# Designing a minibinder for a DUF2750 domain protein

The target is a DUF2750 domain-containing protein from a Porticoccaceae bacterium.

Target sequence: MVPSEFIERILDQGYLWGLADSEMQHALVESLKYNETYVMPFWSKESGLAKICTDDWQDYKPVKITFDSFLDDWLVGMHNDLLLIGLDWDTDLSGEEYEPLDILEYIEGYMNGVSVE

Starting binder sequence: MRFRLNENYEVTVKFNGDYYPVTLKARNSKRADLYRFGRDGRLIGARWRRLTPEQRRLVRLALRLYERLARR

Co-folded model of the target and the binder:
């Protein structure tokens, strides 16, 4: 089940947030559902992300990503990297895991349904 | 395939039909780093990498083991 609130917010604002270190390695967390699989989380809001940037993650910071690049580059790239995606995870870096292309399909369907005039 | 080649790191190697996504993780940490290697064994991308000699050796070993185990 794809979180519609996340999609609606990033569509409206035109960007979203990732978490990356100074070398632009985005946060990767081991999947709870699949062996040998990693999940890259993203957020619709910057608020609260600083709480994640402690301990193992202390050199990470929020990074703004345009909606267009998320749609055109990130989701396909993560699919090719054989990653899952997390959306609006909590501050302990846990949450639901999705296939990137399922998210892409959802967004495209949403946009097509919304833009009919 | 996951390889626990020493007590400090584990390496996960996959193949997507085009290149190898390789994840390097310190065993005492939740964080992992992603690297991409071509079929020729070269690191893909313009981004610089600060892999230590130990990390480079472990990634290369994991790639060789993957080729021997996954392709047979």
């Amino acid at each position: 089940m794809v979180p519609s609130e996340f999609i609606e917010r990033i569509l409206d604002q035109g960007y979203l947030w990732g978490l990356a270190d100074s070398e632009m390695q985005h946060a990767l967390v081991e999947s709870l559902k699949y062996n040998e699989t990693y999940v890259m989380p993203f957020w619709s809001k910057e608020s609260g992300l600083a709480k994640i940037c402690t301990d193992d993650w202390q050199d990470y910071k929020p990074v703004k990503i345009t909606f267009d690049s998320f749609l055109d580059d990130w989701l396909v790239g993560m699919h090719n990297d054989l990653l899952l995606i997390g959306l609006d995870w909590d501050t302990d870096l846990s949450g639901e895991e999705y296939e990137p292309l399922d998210i892409l399909e959802y967004i495209e369907g949403y946009m097509n349904g919304v833009s009919v005039e | 395939m996951r390889f626990r080649l020493n007590e400090n790191y584990e390496v996960t190697v996959k193949f997507n039909g085009d290149y190898y996504p390789v994840t390097l993780k310190a065993r005492n940490s939740k964080r992992a780093d992603l690297y991409r290697f071509g079929r020729d064994g070269r690191l893909i991308g313009a981004r610089w990498r600060r892999l230590t000699p130990e990390q480079r050796r472990l990634v290369r070993l994991a790639l060789r083991l993957y080729e021997r185990l996954a392709r047979r």

All structures and binding effects here are computed, not measured, and may be mistaken.

## The binder's central strand and flanking loops

What happens when the starting binder takes Y19F+K25R+R47K? Predicted affinity holds about level, so the starting design remains the parent, the design each new trial builds on. Phe19 still rests against the target's Asn80 but lacks the hydroxyl that bonded to Asp81, suggesting that bond is dispensable. Arg25 only grazes the target's Tyr38, where lysine made firmer contact, and position 47 has no steady partner either way.

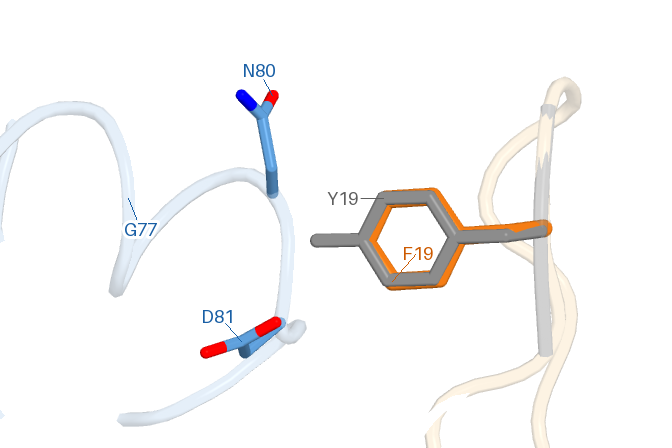
Y19F near the target's Asn80 and Asp81, with the old side chain gray, the new one orange and target residues blue. Dashes in these pictures mark polar contacts in a single prediction; the description keeps to bonds found in a majority of the models.

How does T23V+A32S fare? Computed binding goes up, and this becomes the parent. Val23, on the central strand, swaps a hydroxyl for a methyl and adds the target's Leu28 to its contact with Tyr38. Ser32, in the following loop, also reaches Leu28 and pairs with its backbone, while the binder's Thr12 gains a hydrogen bond to Tyr38. Better coverage of this hydrophobic patch is a plausible cause, though neither substitution is tested alone.

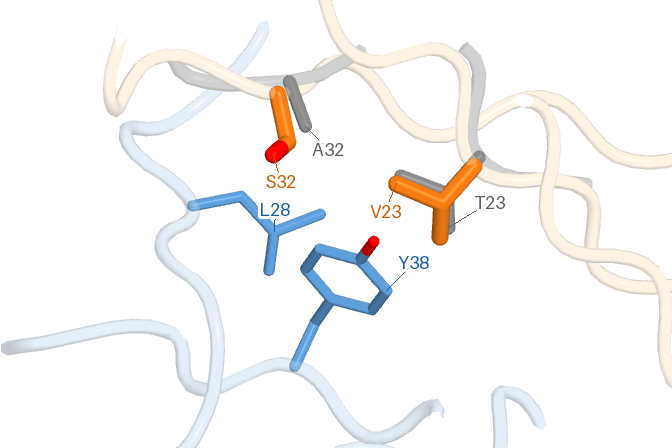
T23V and A32S beside the target's Leu28 and Tyr38.

What about Y19H+V23W+K30F? Predicted affinity decreases sharply, and the binder can no longer be placed reliably. Tryptophan may be too bulky for valine's spot against the target's Leu28 and Tyr38, but without a trustworthy structure, His19 and Phe30 are equally suspect.

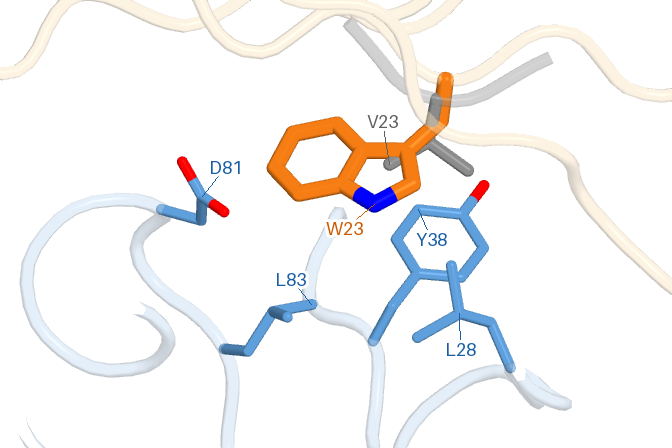
V23W among the target's Leu28, Tyr38, Asp81 and Leu83.

Next, what does R31Y+S32T do? It lowers computed binding. In the parent, Arg31 forms salt bridges with the target's Asp21 and Asp59, lies against Trp57 and Tyr60, and hydrogen-bonds to Tyr60. Uncharged Tyr31 merely brushes Tyr60. Thr32 loses the backbone bond to the target's Leu28, perhaps because a branched side chain fits poorly there.

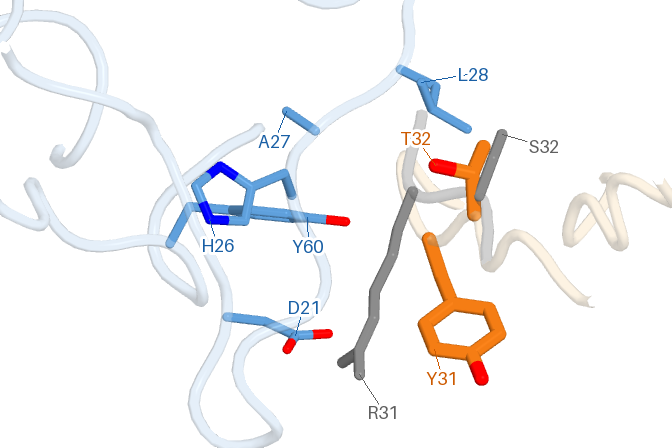
R31Y and S32T near the target's Asp21, Leu28 and Tyr60, with the old binder laid onto the new pose.

Where does A26R+K30R+L61E lead? Predicted affinity increases, and all three substitutions are carried forward. The binder's Lys30 only skimmed the target, whereas Arg30 hydrogen-bonds to the backbone of Asp92 and Leu93. Arginine's broad guanidinium group suits backbone carbonyls, making it the likeliest contributor. Arg26 and the helix residue Glu61 have no steady target contact, though indirect effects remain possible.

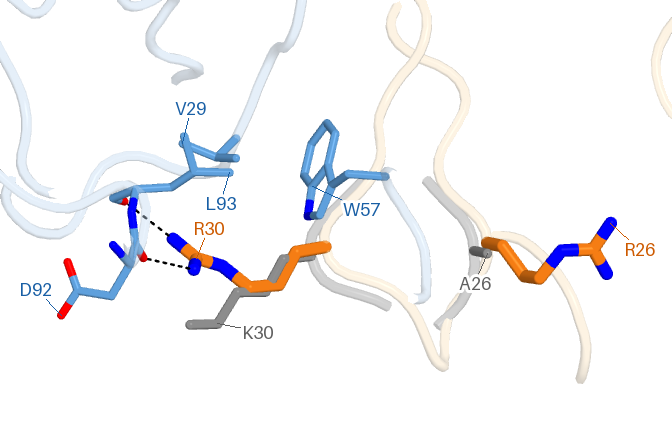
K30R and A26R, shown with the target's Val29, Trp57, Asp92 and Leu93.

## Around the target's Glu36, Tyr38 and Asp81

How does the new parent respond to T12K+K25Y+D33Q? Computed binding goes down steeply. Lys12 keeps threonine's contacts with the target's Glu36 and Tyr38, but the nearby Lys14 of the binder loses its hold on Glu36 and Thr37, possibly through crowding or repulsion. Tyr25 trades the target's Glu30 for Tyr38. Gln33 removes a like-charge clash with the target's Asp21, yet its contact with Gln25 fades.

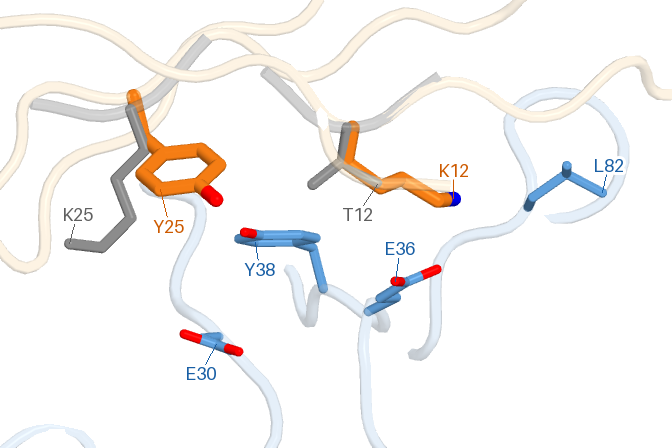
T12K and K25Y with the target's Glu30, Glu36, Tyr38 and Leu82.

And T12I+Y19G? The pair decreases predicted affinity. Ile12 touches the same target residues as threonine, while Gly19 gives up both Asn80 and Asp81. Since phenylalanine was tolerated at 19, the missing ring may matter more than the missing hydroxyl. Elsewhere, salt bridges are both gained and lost.

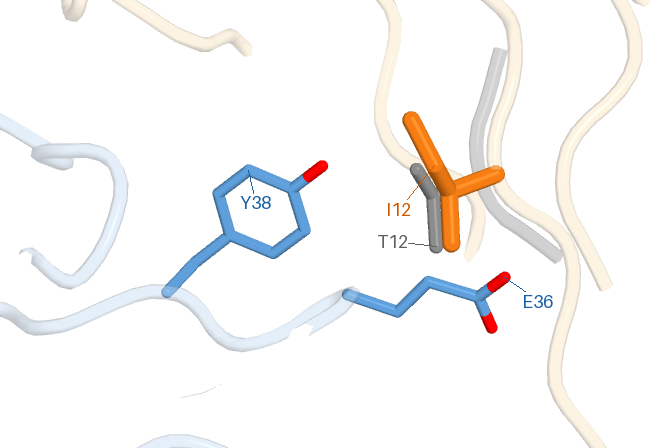
T12I against the target's Glu36 and Tyr38.

What comes of Y19S+R31K+R36F? A large drop in computed binding. Ser19 has no steady contact, and Phe36 stays against the target's Asp81 without arginine's salt bridge. Lys31 remains beside Trp57 and Tyr60 but loses the hydrogen bonds and the bridges to Asp21 and Asp59, so positive charge alone seems unable to reproduce arginine's network.

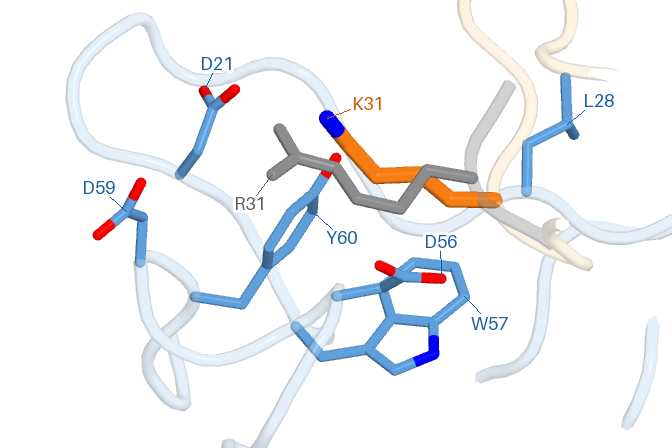
R31K amid the target's Asp21, Asp56, Trp57, Asp59 and Tyr60.

## Binder loop positions 14 and 30

Does K14Y+R30Q change the picture? Predicted affinity decreases. Tyr14 preserves lysine's contacts with the target's Glu36 and Leu82, but drops the hydrogen bond to Thr37 and brings no positive charge to this acidic area. The shorter Gln30 loses the bonds to the backbone of Asp92 and Leu93. Either change could be responsible.

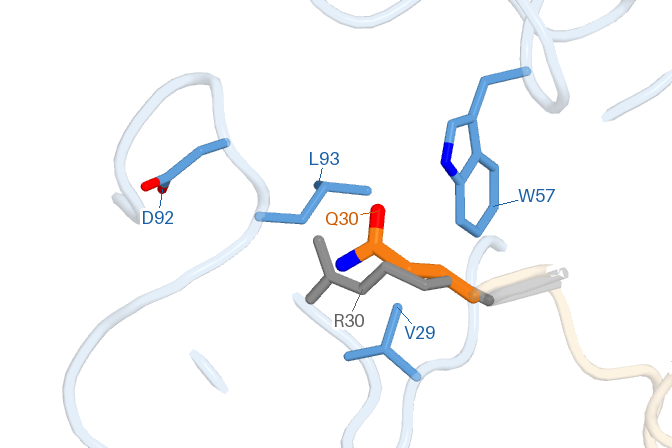
R30Q near the target's Val29, Trp57, Asp92 and Leu93.

What if the combination is K14Y+R30E+D33E? Computed binding again goes down. Tyr14 behaves as before. Glu30 gives up the target's Asp92 and Leu93, bonding through its own backbone to Asp56, and puts negative charge near acidic residues. Glu33 remains as uncomfortably close to the target's Asp21 as aspartate was.

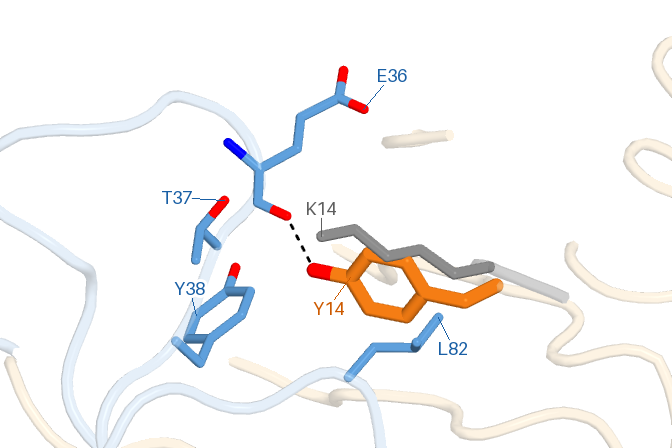
K14Y beside the target's Glu36, Thr37, Tyr38 and Leu82.

## The binder's N-terminal strand

What is the effect of M1S+R2V+Y19L? Predicted affinity comes out below the parent's. Ser1 keeps the backbone bond to the target's Glu36. Val2 still touches Glu36 but loses arginine's backbone bond there and its salt bridge to Glu30. Leu19 finds no steady partner, which fits the idea that a flat ring suits the target's Asn80.

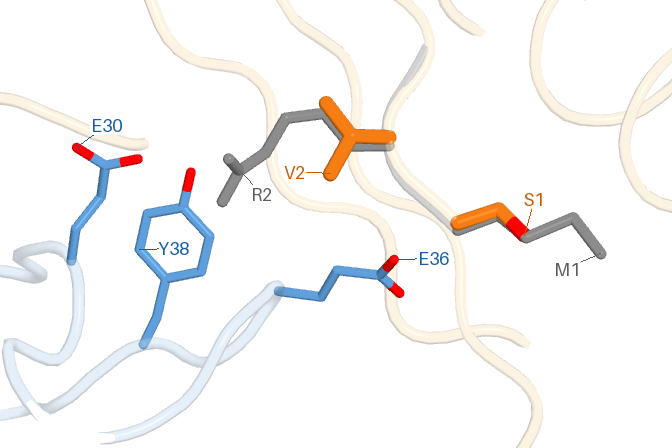
M1S and R2V near the target's Glu30, Glu36 and Tyr38.

How does R2I+N8D+N28G compare? Computed binding is essentially unchanged, and the parent stays. Ile2 sheds the same polar contacts as Val2, so the bridge to the target's Glu30 appears optional, and the previous decrease may owe more to Leu19. Asp8 makes no steady contact, and Gly28 gives up only a faint touch on the target's Asp56.

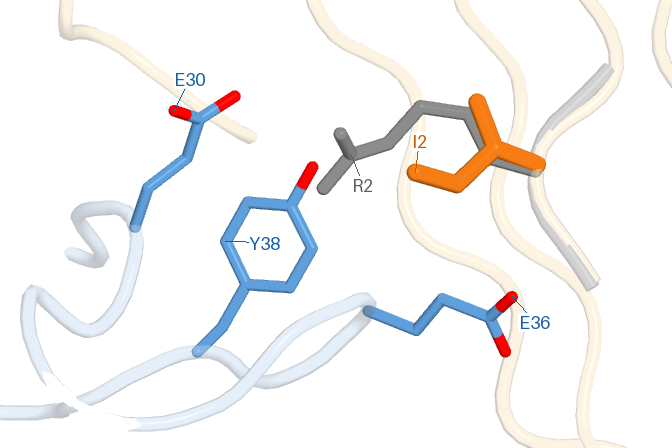
R2I with the target's Glu30, Glu36 and Tyr38.

## The loops on either side of the central strand

What follows from N16E+R30F? Predicted affinity decreases greatly, and no dependable binding arrangement emerges. In the parent, Asn16 bonds to the backbone of the target's Asn80 and lies against Leu82; glutamate would bring negative charge near Asp81. Phenylalanine cannot donate Arg30's side-chain hydrogen bonds. Both explanations are tentative.

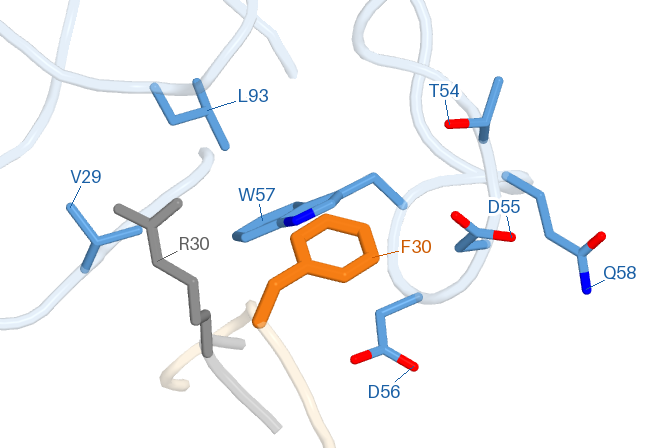
R30F laid onto the parent's pose, near the target's Val29, Asp56, Trp57 and Leu93.

How about K25E+S32P+R50K? Computed binding goes down. Glu25 gains a hydrogen bond to the target's Tyr38 but faces the like-charged Glu30. Pro32 keeps its nonpolar contacts but, having no backbone NH, loses the bond to the target's Leu28. Lys50 lets go of arginine's salt bridge to Glu23.

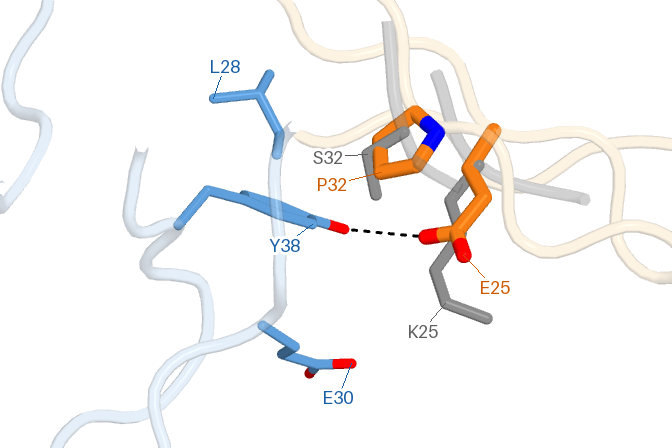
S32P and K25E beside the target's Leu28, Glu30 and Tyr38.

What does T12N+S29K bring? Little change in predicted affinity, so neither is kept. Asn12 hydrogen-bonds to the target's Glu36 and stays against Tyr38, while Lys29 replaces serine's hydrogen bond to Asp56 with a salt bridge. These gains may be offset by the binder's Lys14 releasing Thr37 and its Arg31 releasing the Asp56 backbone.

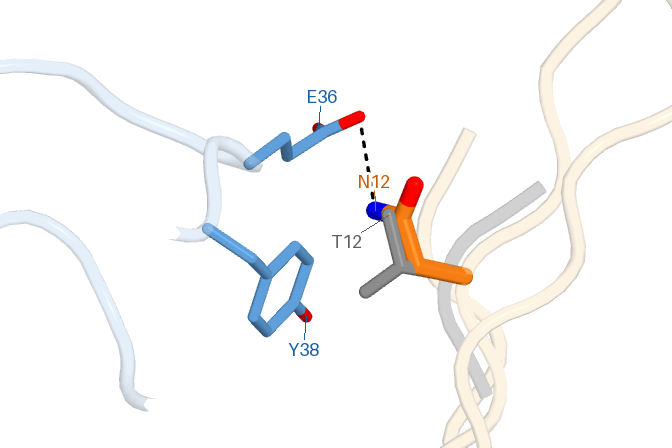
T12N next to the target's Glu36 and Tyr38.

## Across the binder's sheet and out to its later loop

How does P21R+K25M+R50Y turn out? Computed binding falls. Pro21 sat against the target's Asp81 and Leu82; Arg21 exchanges Leu82 for Tyr38 and forms no salt bridge with Asp81. Met25 shifts from the target's Glu30 to Tyr38, and Tyr50 touches Glu23 without pairing charges. The binder's hold on Glu36 also loosens, so the cost may be spread widely.

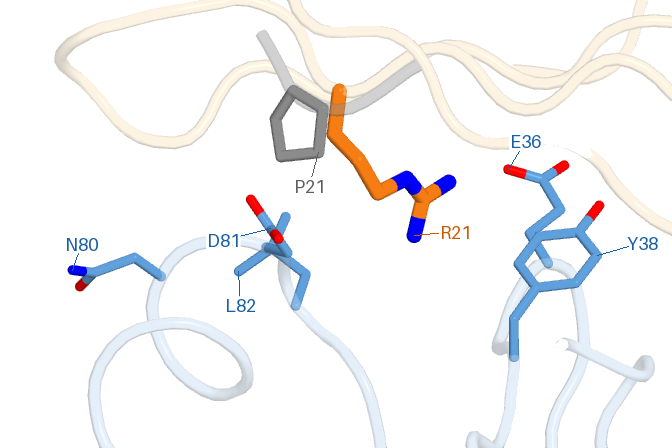
P21R among the target's Tyr38, Asn80, Asp81 and Leu82.

What happens with R2H+K14Q+R50Y? Predicted affinity decreases. Gln14 retains only the target's Leu82, losing Glu36 and Thr37. His2 and Tyr50 give up salt bridges to Glu30 and Glu23. Because position 2 has already tolerated losing its bridge, positions 14 and 50 are the likelier causes.

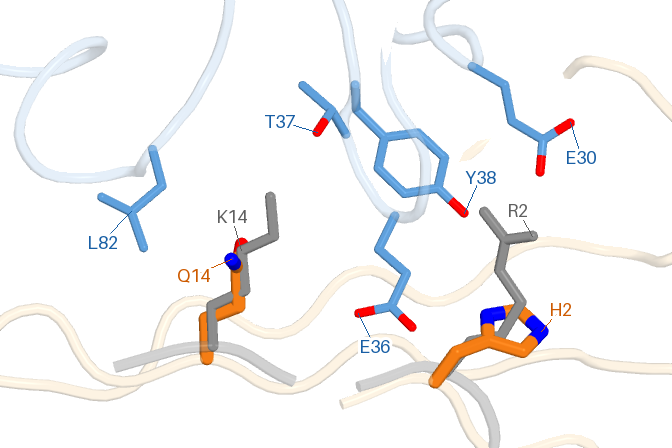
K14Q and R2H near the target's Glu30, Glu36, Thr37 and Leu82.

And R2L+S32A+W48A? Computed binding goes up, making this the parent. Leu2 lies against the target's Glu36 and leaves Glu30, which now forms a salt bridge with the binder's Lys25 and backbone bonds with its Arg30. Ala32 keeps serine's contacts, so the hydroxyl seems unnecessary. Ala48 grazes the target's Gln25, where tryptophan had no steady contact. Some bonds disappear, including Arg31's bridge to the target's Asp21, and no single substitution can take the credit.

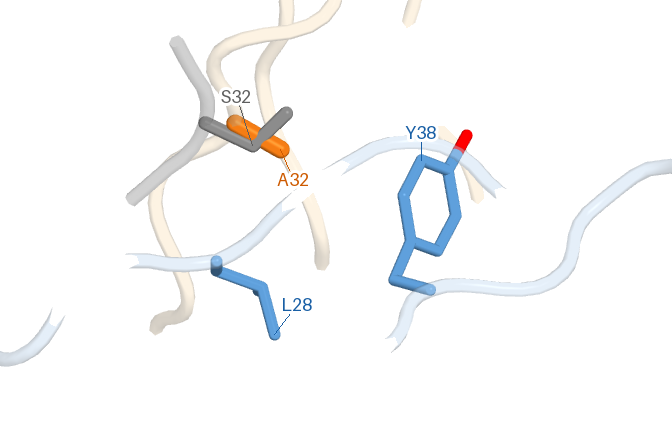
S32A against the target's Leu28 and Tyr38.

What does F15L+S29V+R30Y do to this parent? Predicted affinity decreases by a wide margin. Val29 cannot make serine's hydrogen bond to the target's Asp56. Tyr30 turns to Asp56 and Trp57, abandoning arginine's contacts with Val29, Glu30, Leu32 and Leu93. Leu15, like phenylalanine, hardly meets the target's Leu82, so the changes at 29 and 30 probably matter more.

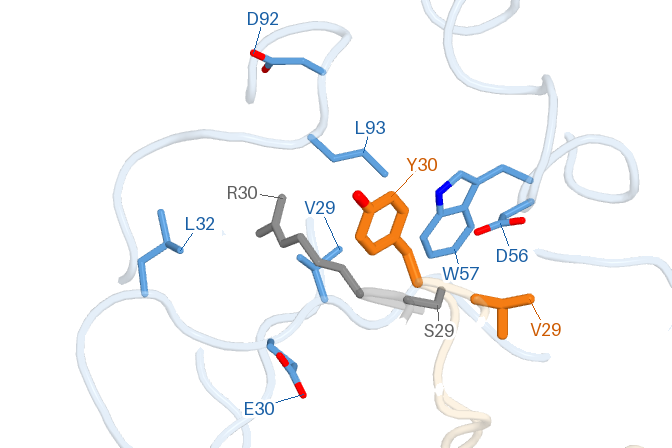
R30Y and S29V near the target's Val29, Glu30, Asp56, Trp57 and Leu93.

## The complex as a whole

The best design carries R2L+T23V+A26R+K30R+W48A+L61E, with position 32 back at alanine. Its predicted affinity is far above the starting binder's, and its interface is modelled with confidence.

Final binder sequence: MLFRLNENYEVTVKFNGDYYPVVLKRRNSRRADLYRFGRDGRLIGARARRLTPEQRRLVREALRLYERLARR

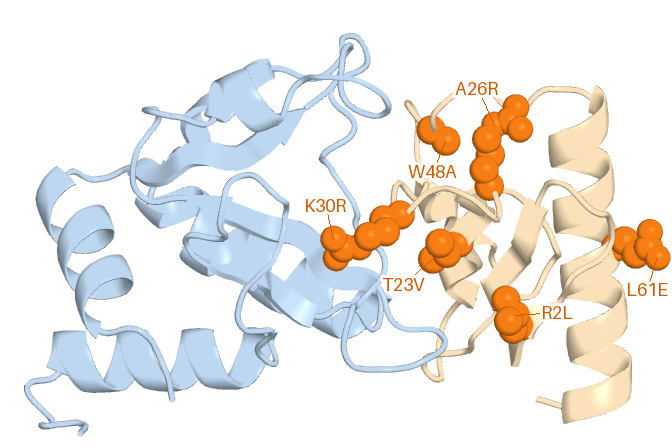
The whole final complex, with the target pale blue, the binder pale orange and side chains that differ from the start as orange spheres.

## What this target wants

The predictions favor a binder that meets an acidic surface with well-placed basic residues and covers its hydrophobic patch with compact ones. Most substitutions came in groups, so each preference is an inference.

The binder loop at 29–32 carries much of the interface. It favors serine or lysine at 29 for the target's Asp56, arginine at 30 for the backbone of Glu30 and Leu93, and arginine at 31 for Asp59, Trp57 and Tyr60. Alanine or serine at 32 pairs with the target's Leu28 backbone, while Val23 covers Leu28 and Tyr38.

Elsewhere on the binder, the predictions favor Lys14 near the target's Glu36, threonine or asparagine at 12, and lysine or arginine at 25 near Glu30. Asn16, Pro21, Arg36 and tyrosine or phenylalanine at 19 hold the target's stretch from Asn80 to Leu82. Position 2 needs no charge and accepts leucine or isoleucine.

The changes to avoid are those that accompany lower computed binding: aromatic rings at 23, 30 or 31, threonine or proline at 32, glutamate at 16, 25 or 30, loss of the six-membered ring at 19, and replacement of Lys14, Arg31 or Arg50.